The target is the FKBP-type peptidyl-prolyl isomerase domain of trigger factor, a ribosome-associated chaperone, from Nitratidesulfovibrio vulgaris. The site comprises a stretch of strand, neighbouring loops and a cluster of hydrophobic side chains. The binder is a nanobody, numbered sequentially rather than by an antibody scheme. All structures and outcomes described here come from computation, not measurement.

Target sequence: GDVVVLDFAAFENGEPIEGVSAENFQLSLGEKQSLEDFENLVKTIPAGQEAEGPITFPDDFLNPDFAGKTVTMKVKVHAVKERRLP

Starting nanobody: QVQLQESGGGLVQAGGSLRLSCKASGISSSYLHTTWYRQAPGKERELVALIQSDGNTDTVDSVKGRFTISRDNVQNTVYLEMNNLKPEDTAVYYCNAFDRRLFGSYWGQGTQVTVSS

Co-folded model of the target and the binder:
């Protein structure tokens, strides 16, 4: 699957959530490496563009601070790379 | 809790080498997206190199071929090997790690690298 290079930051009630952000994060699509809502949002964004959308954490999410919570995730996509397979 | 500690900075002559370390405690480095940044006085912080939780790496063009990022999951440490250092590499180097399991990120305190001509 493709690898997407992106920046993200999460917001709750218009306020940035401390520690829920990264720059030049590489997401491998289709390998279930992240939240389904997050991966689905990223798929809608062309390279060079940004968008935001709701991300809902599962009720059994490992971090109890987020279990069952919905946040707004802002995503900026820098590039889409094709993953090289051996 | 989760803490990152940088080390390995110092004063070195141009052409020299240093190895920076970013040791994680309170979490396994195998779950982290770790990024080295640097900030020179009066300049904005800039990304230098990164290593994903799956081991994939990337470096910016200005240091490509001179800097190498790696991870030792037994030591819970990410390294930045810096070779052929130039005065323009002088900066405070910071590590940042995003834990995709807990969905949170952490910063280290920074380590100074000074390259003299």
């Amino acid at each position: 699957g493709d690898v997407v290079v992106l920046d993200f930051a999460a917001f709750e009630n218009g306020e940035p959530i401390e520690g829920v952000s990264a720059e030049n994060f590489q997401l491998s699509l289709g390998e279930k490496q992240s939240l389904e809502d997050f991966e689905n949002l990223v798929k809608t964004i062309p390279a060079g563009q940004e968008a935001e959308g709701p991300i809902t954490f599962p009720d059994d999410f490992l971090n109890p601070d987020f279990a069952g919570k919905t946040v707004t995730m802002k995503v900026k996509v820098h590039a889409v790379k094709e993953r090289r397979l051996p | 809790q989760v803490q990152l500690q940088e080390s390995g900075g110092g004063l070195v002559q141009a052409g020299g080498s240093l190895r920076l370390s970013c040791k994680a405690s309170g979490i396994s480095s195998s779950y982290l997206h770790t990024t080295w940044y640097r900030q020179a006085p009066g300049k904005e912080r800039e990304l230098v190199a990164l290593i994903q939780s799956d081991g994939n790496t990337d470096t910016v063009d200005s240091v490509k071929g001179r800097f190498t990022i790696s991870r030792d999951n037994v030591q819970n440490t990410v390294y930045l090997e810096m070779n052929n250092l130039k005065p323009e590499d002088t900066a405070v180097y910071y590590c940042n790690a995003f834990d995709r399991r807990l969905f949170g990120s952490y910063w280290g305190q920074g380590t100074q690298v000074t390259v003299s001509s």

Initially, the nanobody's H33 (CDR1), Y37, L47 and L50 (framework and CDR2) and Q52 (CDR2) line the target strand from E23 to Q26, while CDR3 reaches the hydrophobic cluster and loops. Each design is compared with the current lead, at first this starting sequence.

The first design, L102M in CDR3, comes out ahead in the prediction and becomes the current lead. Like leucine, methionine rests against target L62 and N63 and keeps a backbone hydrogen bond to N63. The contacts do not explain the gain, though a more flexible chain may fit this loop better.

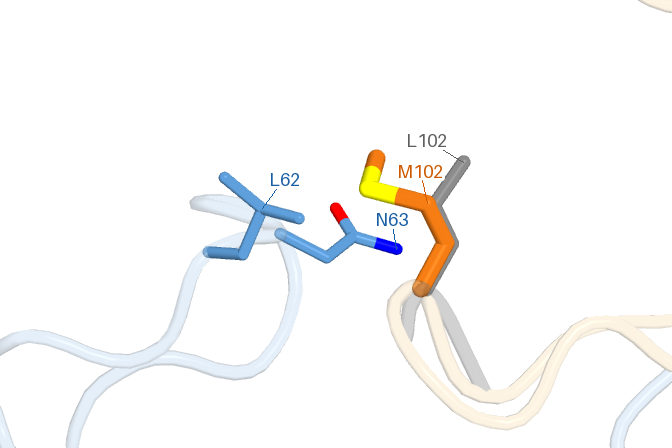
L102M beside target L62 and N63, with the old side chain gray, the new one orange and target residues blue. Each close-up shows one of several predicted models, with close polar atoms joined by dashes; the description keeps to bonds found in a majority of the models.

S105N, also in CDR3, is predicted to be harmful and is dropped. Serine lies against target G19 and hydrogen-bonds to its backbone. The variant has no reliable pose, so its contacts cannot be compared.

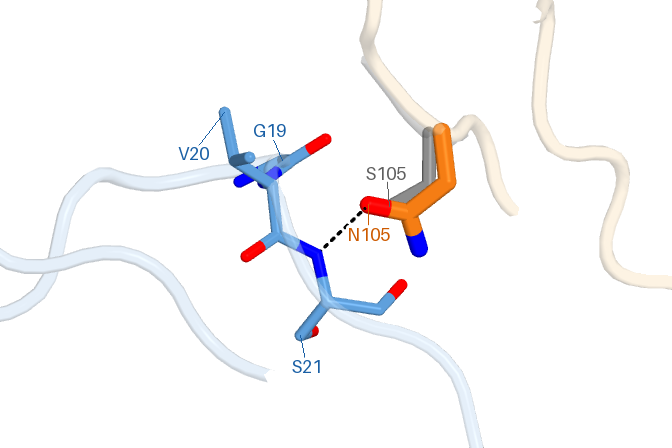
S105N with target G19, V20 and S21.

With F103I+G104L, the modelled interface deteriorates sharply. In the current lead, F103 sits among target F8, V20, L35, F57, F61 and M73, while G104 only grazes G19. The variant cannot be placed confidently; losing the ring or crowding the loop could each be responsible.

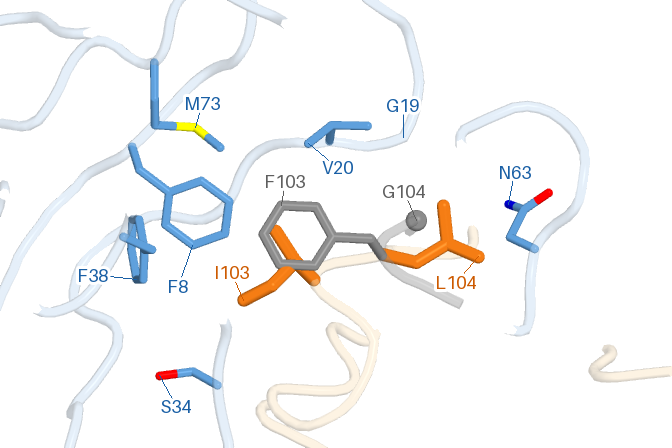
F103I+G104L with target F8, G19, V20, F38 and M73.

R101T in CDR3 is inferior by the score. The arginine makes only glancing contact with target F61 and L62, and the threonine variant yields no dependable pose, leaving the cause unclear.

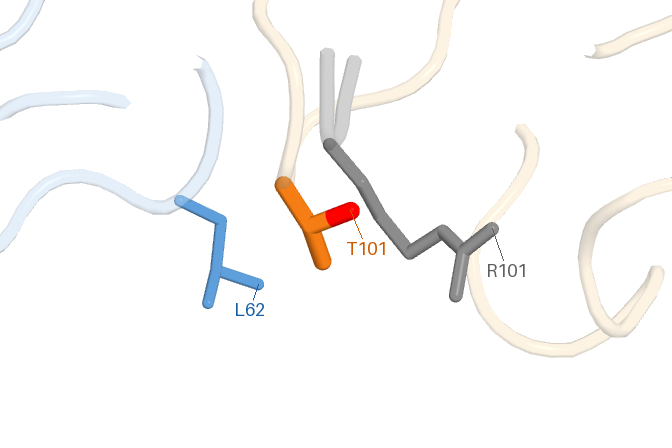
R101T near target L62.

F98Y is predicted to be severely damaging. This CDR3 phenylalanine lies against target F8 and F25. No trustworthy pose emerges for tyrosine, whose hydroxyl may be poorly accommodated between those nonpolar rings.

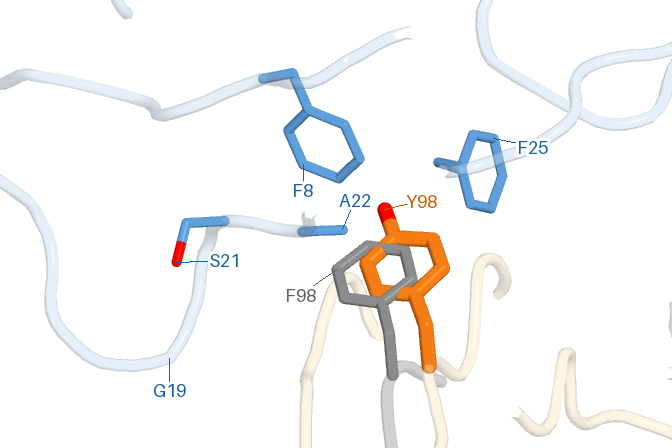
F98Y with target F8, S21, A22 and F25.

G104R+S105N comes out far ahead in the prediction, and both changes are carried forward. Where glycine only brushed target G19, R104 lightly touches E18, G19, N63 and D65. N105 keeps the backbone pairing with G19 and trades serine's additional bond there for hydrogen bonds to the backbone and side chain of target S21. Since S105N alone was unfavorable, its value appears to depend on the neighbouring residue.

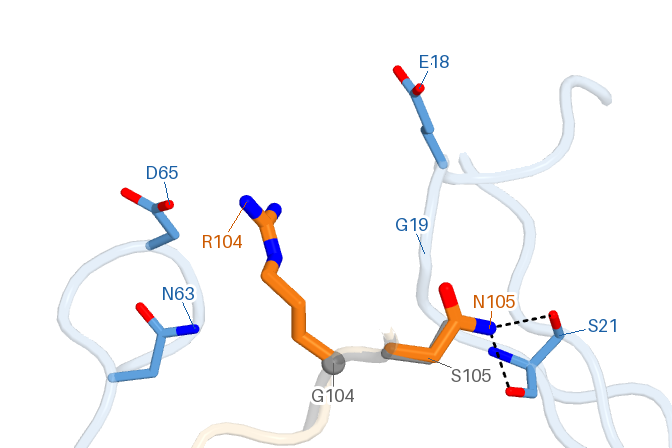
G104R+S105N with target E18, G19, S21, N63 and D65.

N105K is far inferior by the score. Lysine retains the G19 contacts and a hydrogen bond to target S21, but loses the bond to the S21 backbone, which may need the shorter amide. A new salt bridge from binder R104 to target D65 does not compensate.

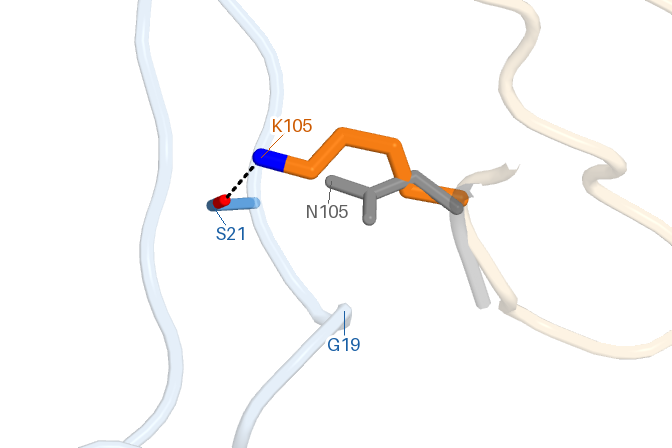
N105K with target G19 and S21.

The modelled interface improves with H33F, which joins the current lead. Histidine hydrogen-bonded to the backbone of target E23 and touched F25; phenylalanine gives up that bond but lies along A22, E23, N24 and F25. The broader coverage seems to outweigh both this loss and reduced packing by binder Y37 on E23 and F98 on A22.

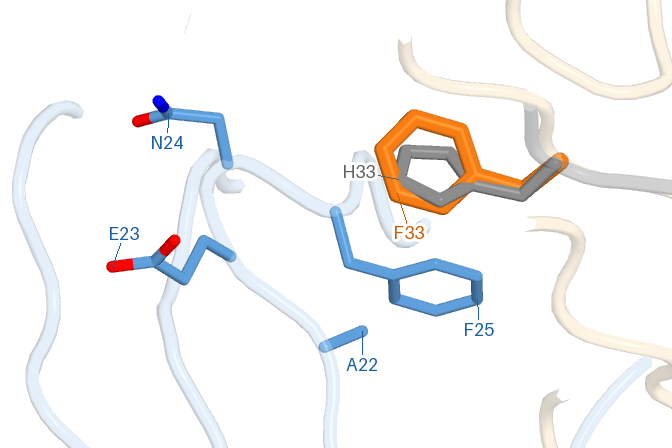
H33F with target A22, E23, N24 and F25.

R101L+F103W is predicted to be tolerated, with no clear gain, and is not adopted. Tryptophan keeps phenylalanine's contacts with target F8, V20, F38, F57, F61 and M73 and adds L35, suggesting room for a larger ring. L101 merely skims F61 and L62, whereas arginine was now resting on L62.

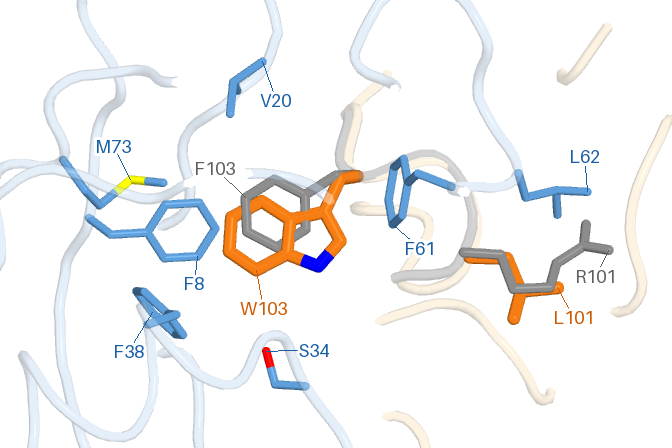
R101L+F103W with target F8, V20, F38, F61, L62 and M73.

Q52T+R101L finishes about level in the prediction, so the current lead stands. Threonine still touches target Q26 but lacks glutamine's hydrogen bonds to the N24 and Q26 backbone. L101 again makes only slight contact, and binder F33 loses target A22 and E23. Those bonds appear dispensable in this combination.

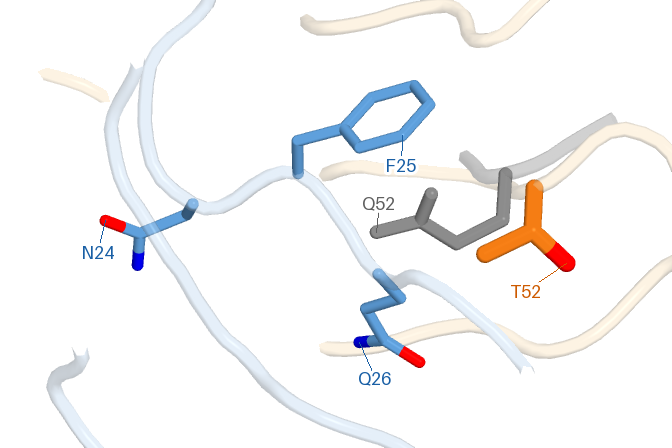
Q52T with target N24, F25 and Q26.

F33K+N105E falls far behind in the prediction. K33 bonds to the target E23 backbone, as histidine did, but its packing shrinks to F25. E105, like lysine earlier, bonds to target S21 but not to its backbone, and binder Q52 loses its bond to Q26. Either change could account for the decline.

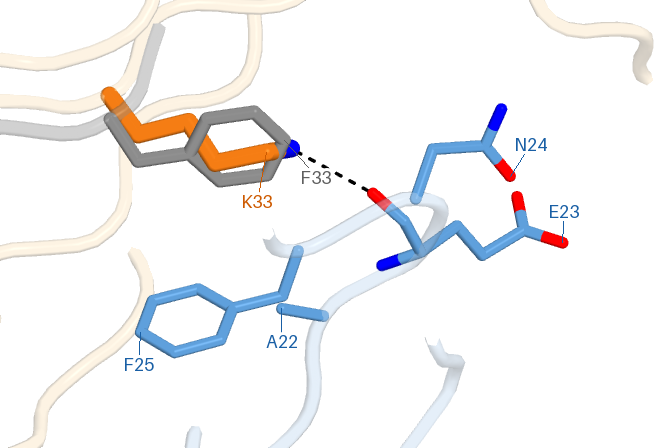
F33K with target A22, E23, N24 and F25.

F33M+F103Y is predicted to be harmful. M33 touches only target F25, although binder Y37 and F98 regain their packing on E23 and A22. Y103 meets target L35, F57 and F61 but loses F8, V20, F38 and M73, perhaps because its hydroxyl resists burial. The two effects cannot be separated.

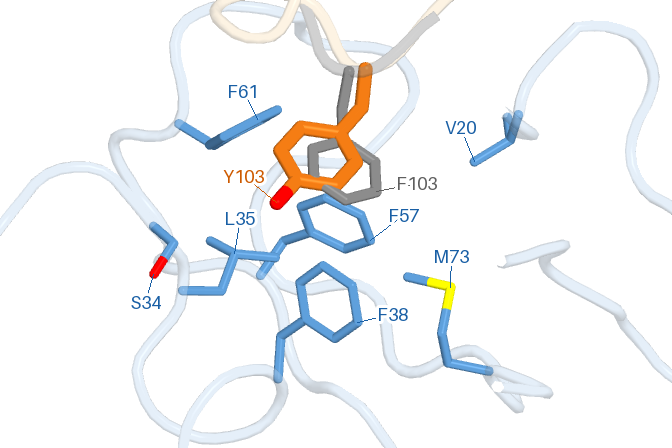
F103Y with target V20, L35, F38, F57, F61 and M73.

F103L+R104G makes the modelled interface deteriorate greatly. Leucine reaches target V20, F57, F61 and F66 but not F8, F38 or M73, so it probably underfills the cluster. G104 replaces arginine's light contacts with a backbone bond to target G19, and recreates the earlier unfavorable pairing of glycine with N105. Contacts along the strand also shift, including a new salt bridge from binder R45 to target E23.

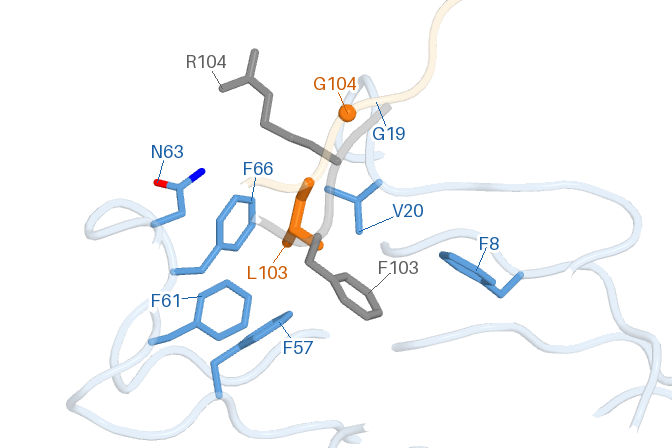
F103L+R104G with target F8, G19, V20, F57, F61 and F66.

The reversion N105S comes out behind in the prediction. Serine bonds to the target G19 backbone instead of that of S21, while binder R104 gains a bond to the E18 backbone. With arginine beside it, asparagine is thus the preferred residue, plausibly because it reaches the S21 backbone.

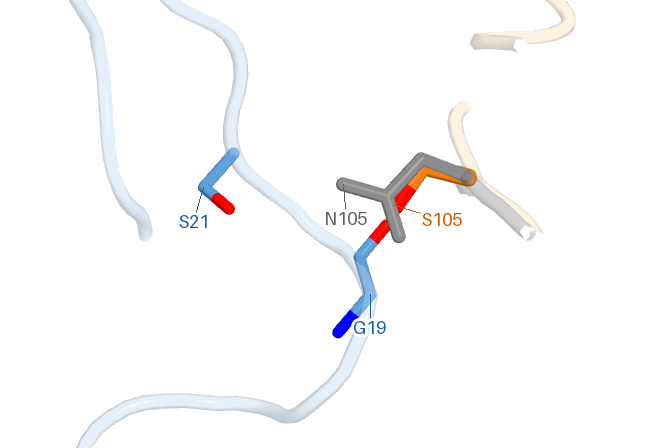
N105S with target G19 and S21.

F98Y+F103Y is predicted to be highly damaging. Both phenylalanines contact target F8 and other nonpolar residues, and the variant gives no credible pose. F98Y alone was already very costly, so this says little about Y103.

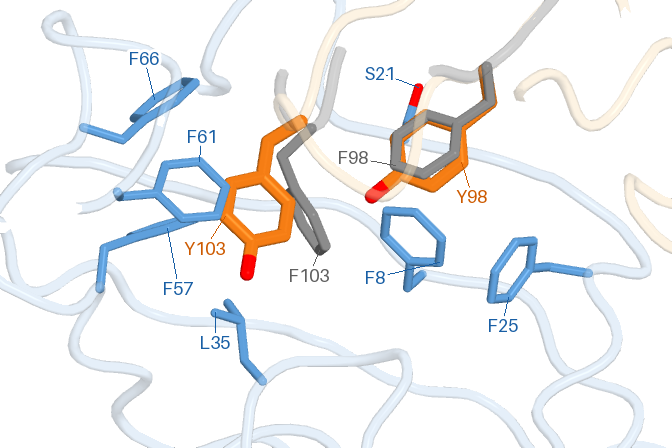
F98Y+F103Y laid onto the earlier design's pose, with target F8, F25, L35, F57 and F61.

F33L+N56L is much inferior by the score. L33 retains only target F25, and position 56 in CDR2 exchanges a faint contact with target Q26 for one with R83. Binder Q52 loses both backbone bonds, while D58 gains a salt bridge to target K81. Reduced strand coverage is a plausible cause, but neither change is isolated.

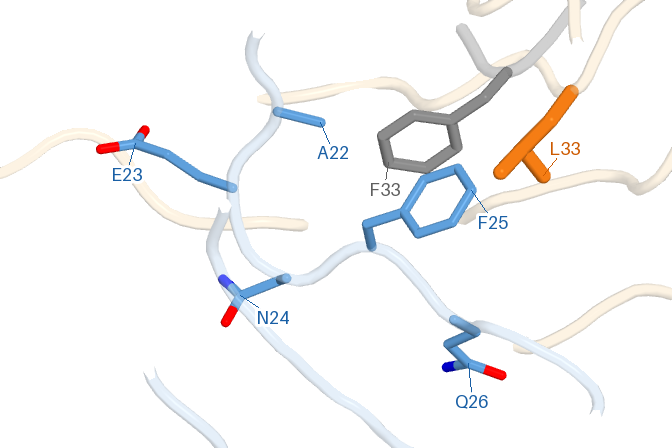
F33L with target A22, E23, N24, F25 and Q26.

L50I+R100D lands well behind the current lead in the prediction, by a large margin. Isoleucine touches target N24 as leucine did, while aspartate in CDR3 loses arginine's marginal contact with target Q33. Binder F33 also loses E23, and Q52 its bond to Q26. These modest shifts explain little, though added negative charge may suit this acidic target poorly.

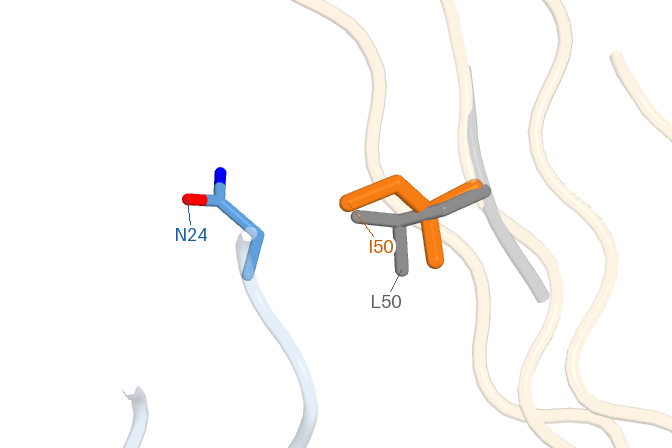
L50I with target N24.

With Q52L, the modelled interface deteriorates steeply. Leucine touches target Q26 but cannot hydrogen-bond to the strand, and binder F33 loses A22 and E23. The tolerated threonine design shared these losses, so they are not a sufficient explanation; leucine's shape or lack of polarity may matter.

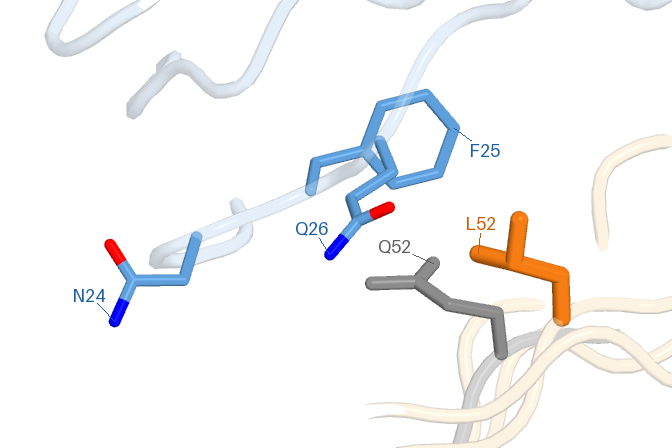
Q52L with target N24, F25 and Q26.

The best design overall carries H33F+L102M+G104R+S105N. It is far superior to the start by the score, and its interface is predicted with confidence.

Final nanobody: QVQLQESGGGLVQAGGSLRLSCKASGISSSYLFTTWYRQAPGKERELVALIQSDGNTDTVDSVKGRFTISRDNVQNTVYLEMNNLKPEDTAVYYCNAFDRRMFRNYWGQGTQVTVSS

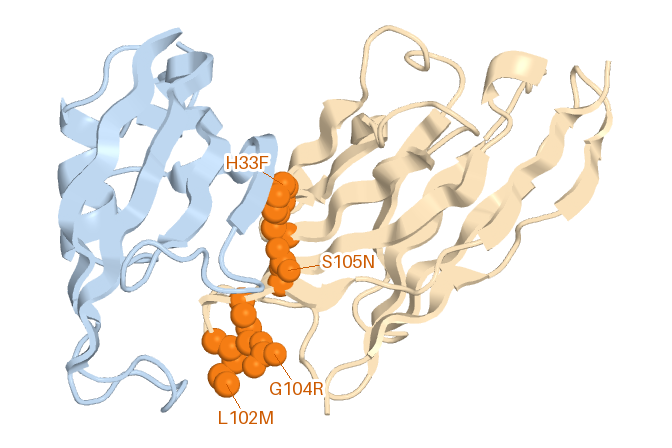
The final complex, with the target pale blue, the binder pale orange and side chains that differ from the start as orange spheres.

The predictions favor a binder that combines aromatic packing with hydrogen bonds to the target's backbone. Binder F98 covers target F8 and F25, F103 fills the cluster around V20, F57, F61 and M73, and F33 lies along A22 to F25. Tryptophan appears acceptable at 103, and methionine is preferred to leucine at 102, against target L62 and N63. R104 and N105 are favored as a pair, with the asparagine linking target G19 and S21. Binder Y37 bonds to target E23 and L50 covers N24, while position 52 appears to suit a polar side chain, glutamine or threonine.

The predictions argue against tyrosine at binder position 98, leucine at 52, threonine at 101, lysine at 105, and N105 beside G104. They also disfavor aliphatic residues or tyrosine at 103 and non-aromatic residues at 33, although those were tested only alongside other changes.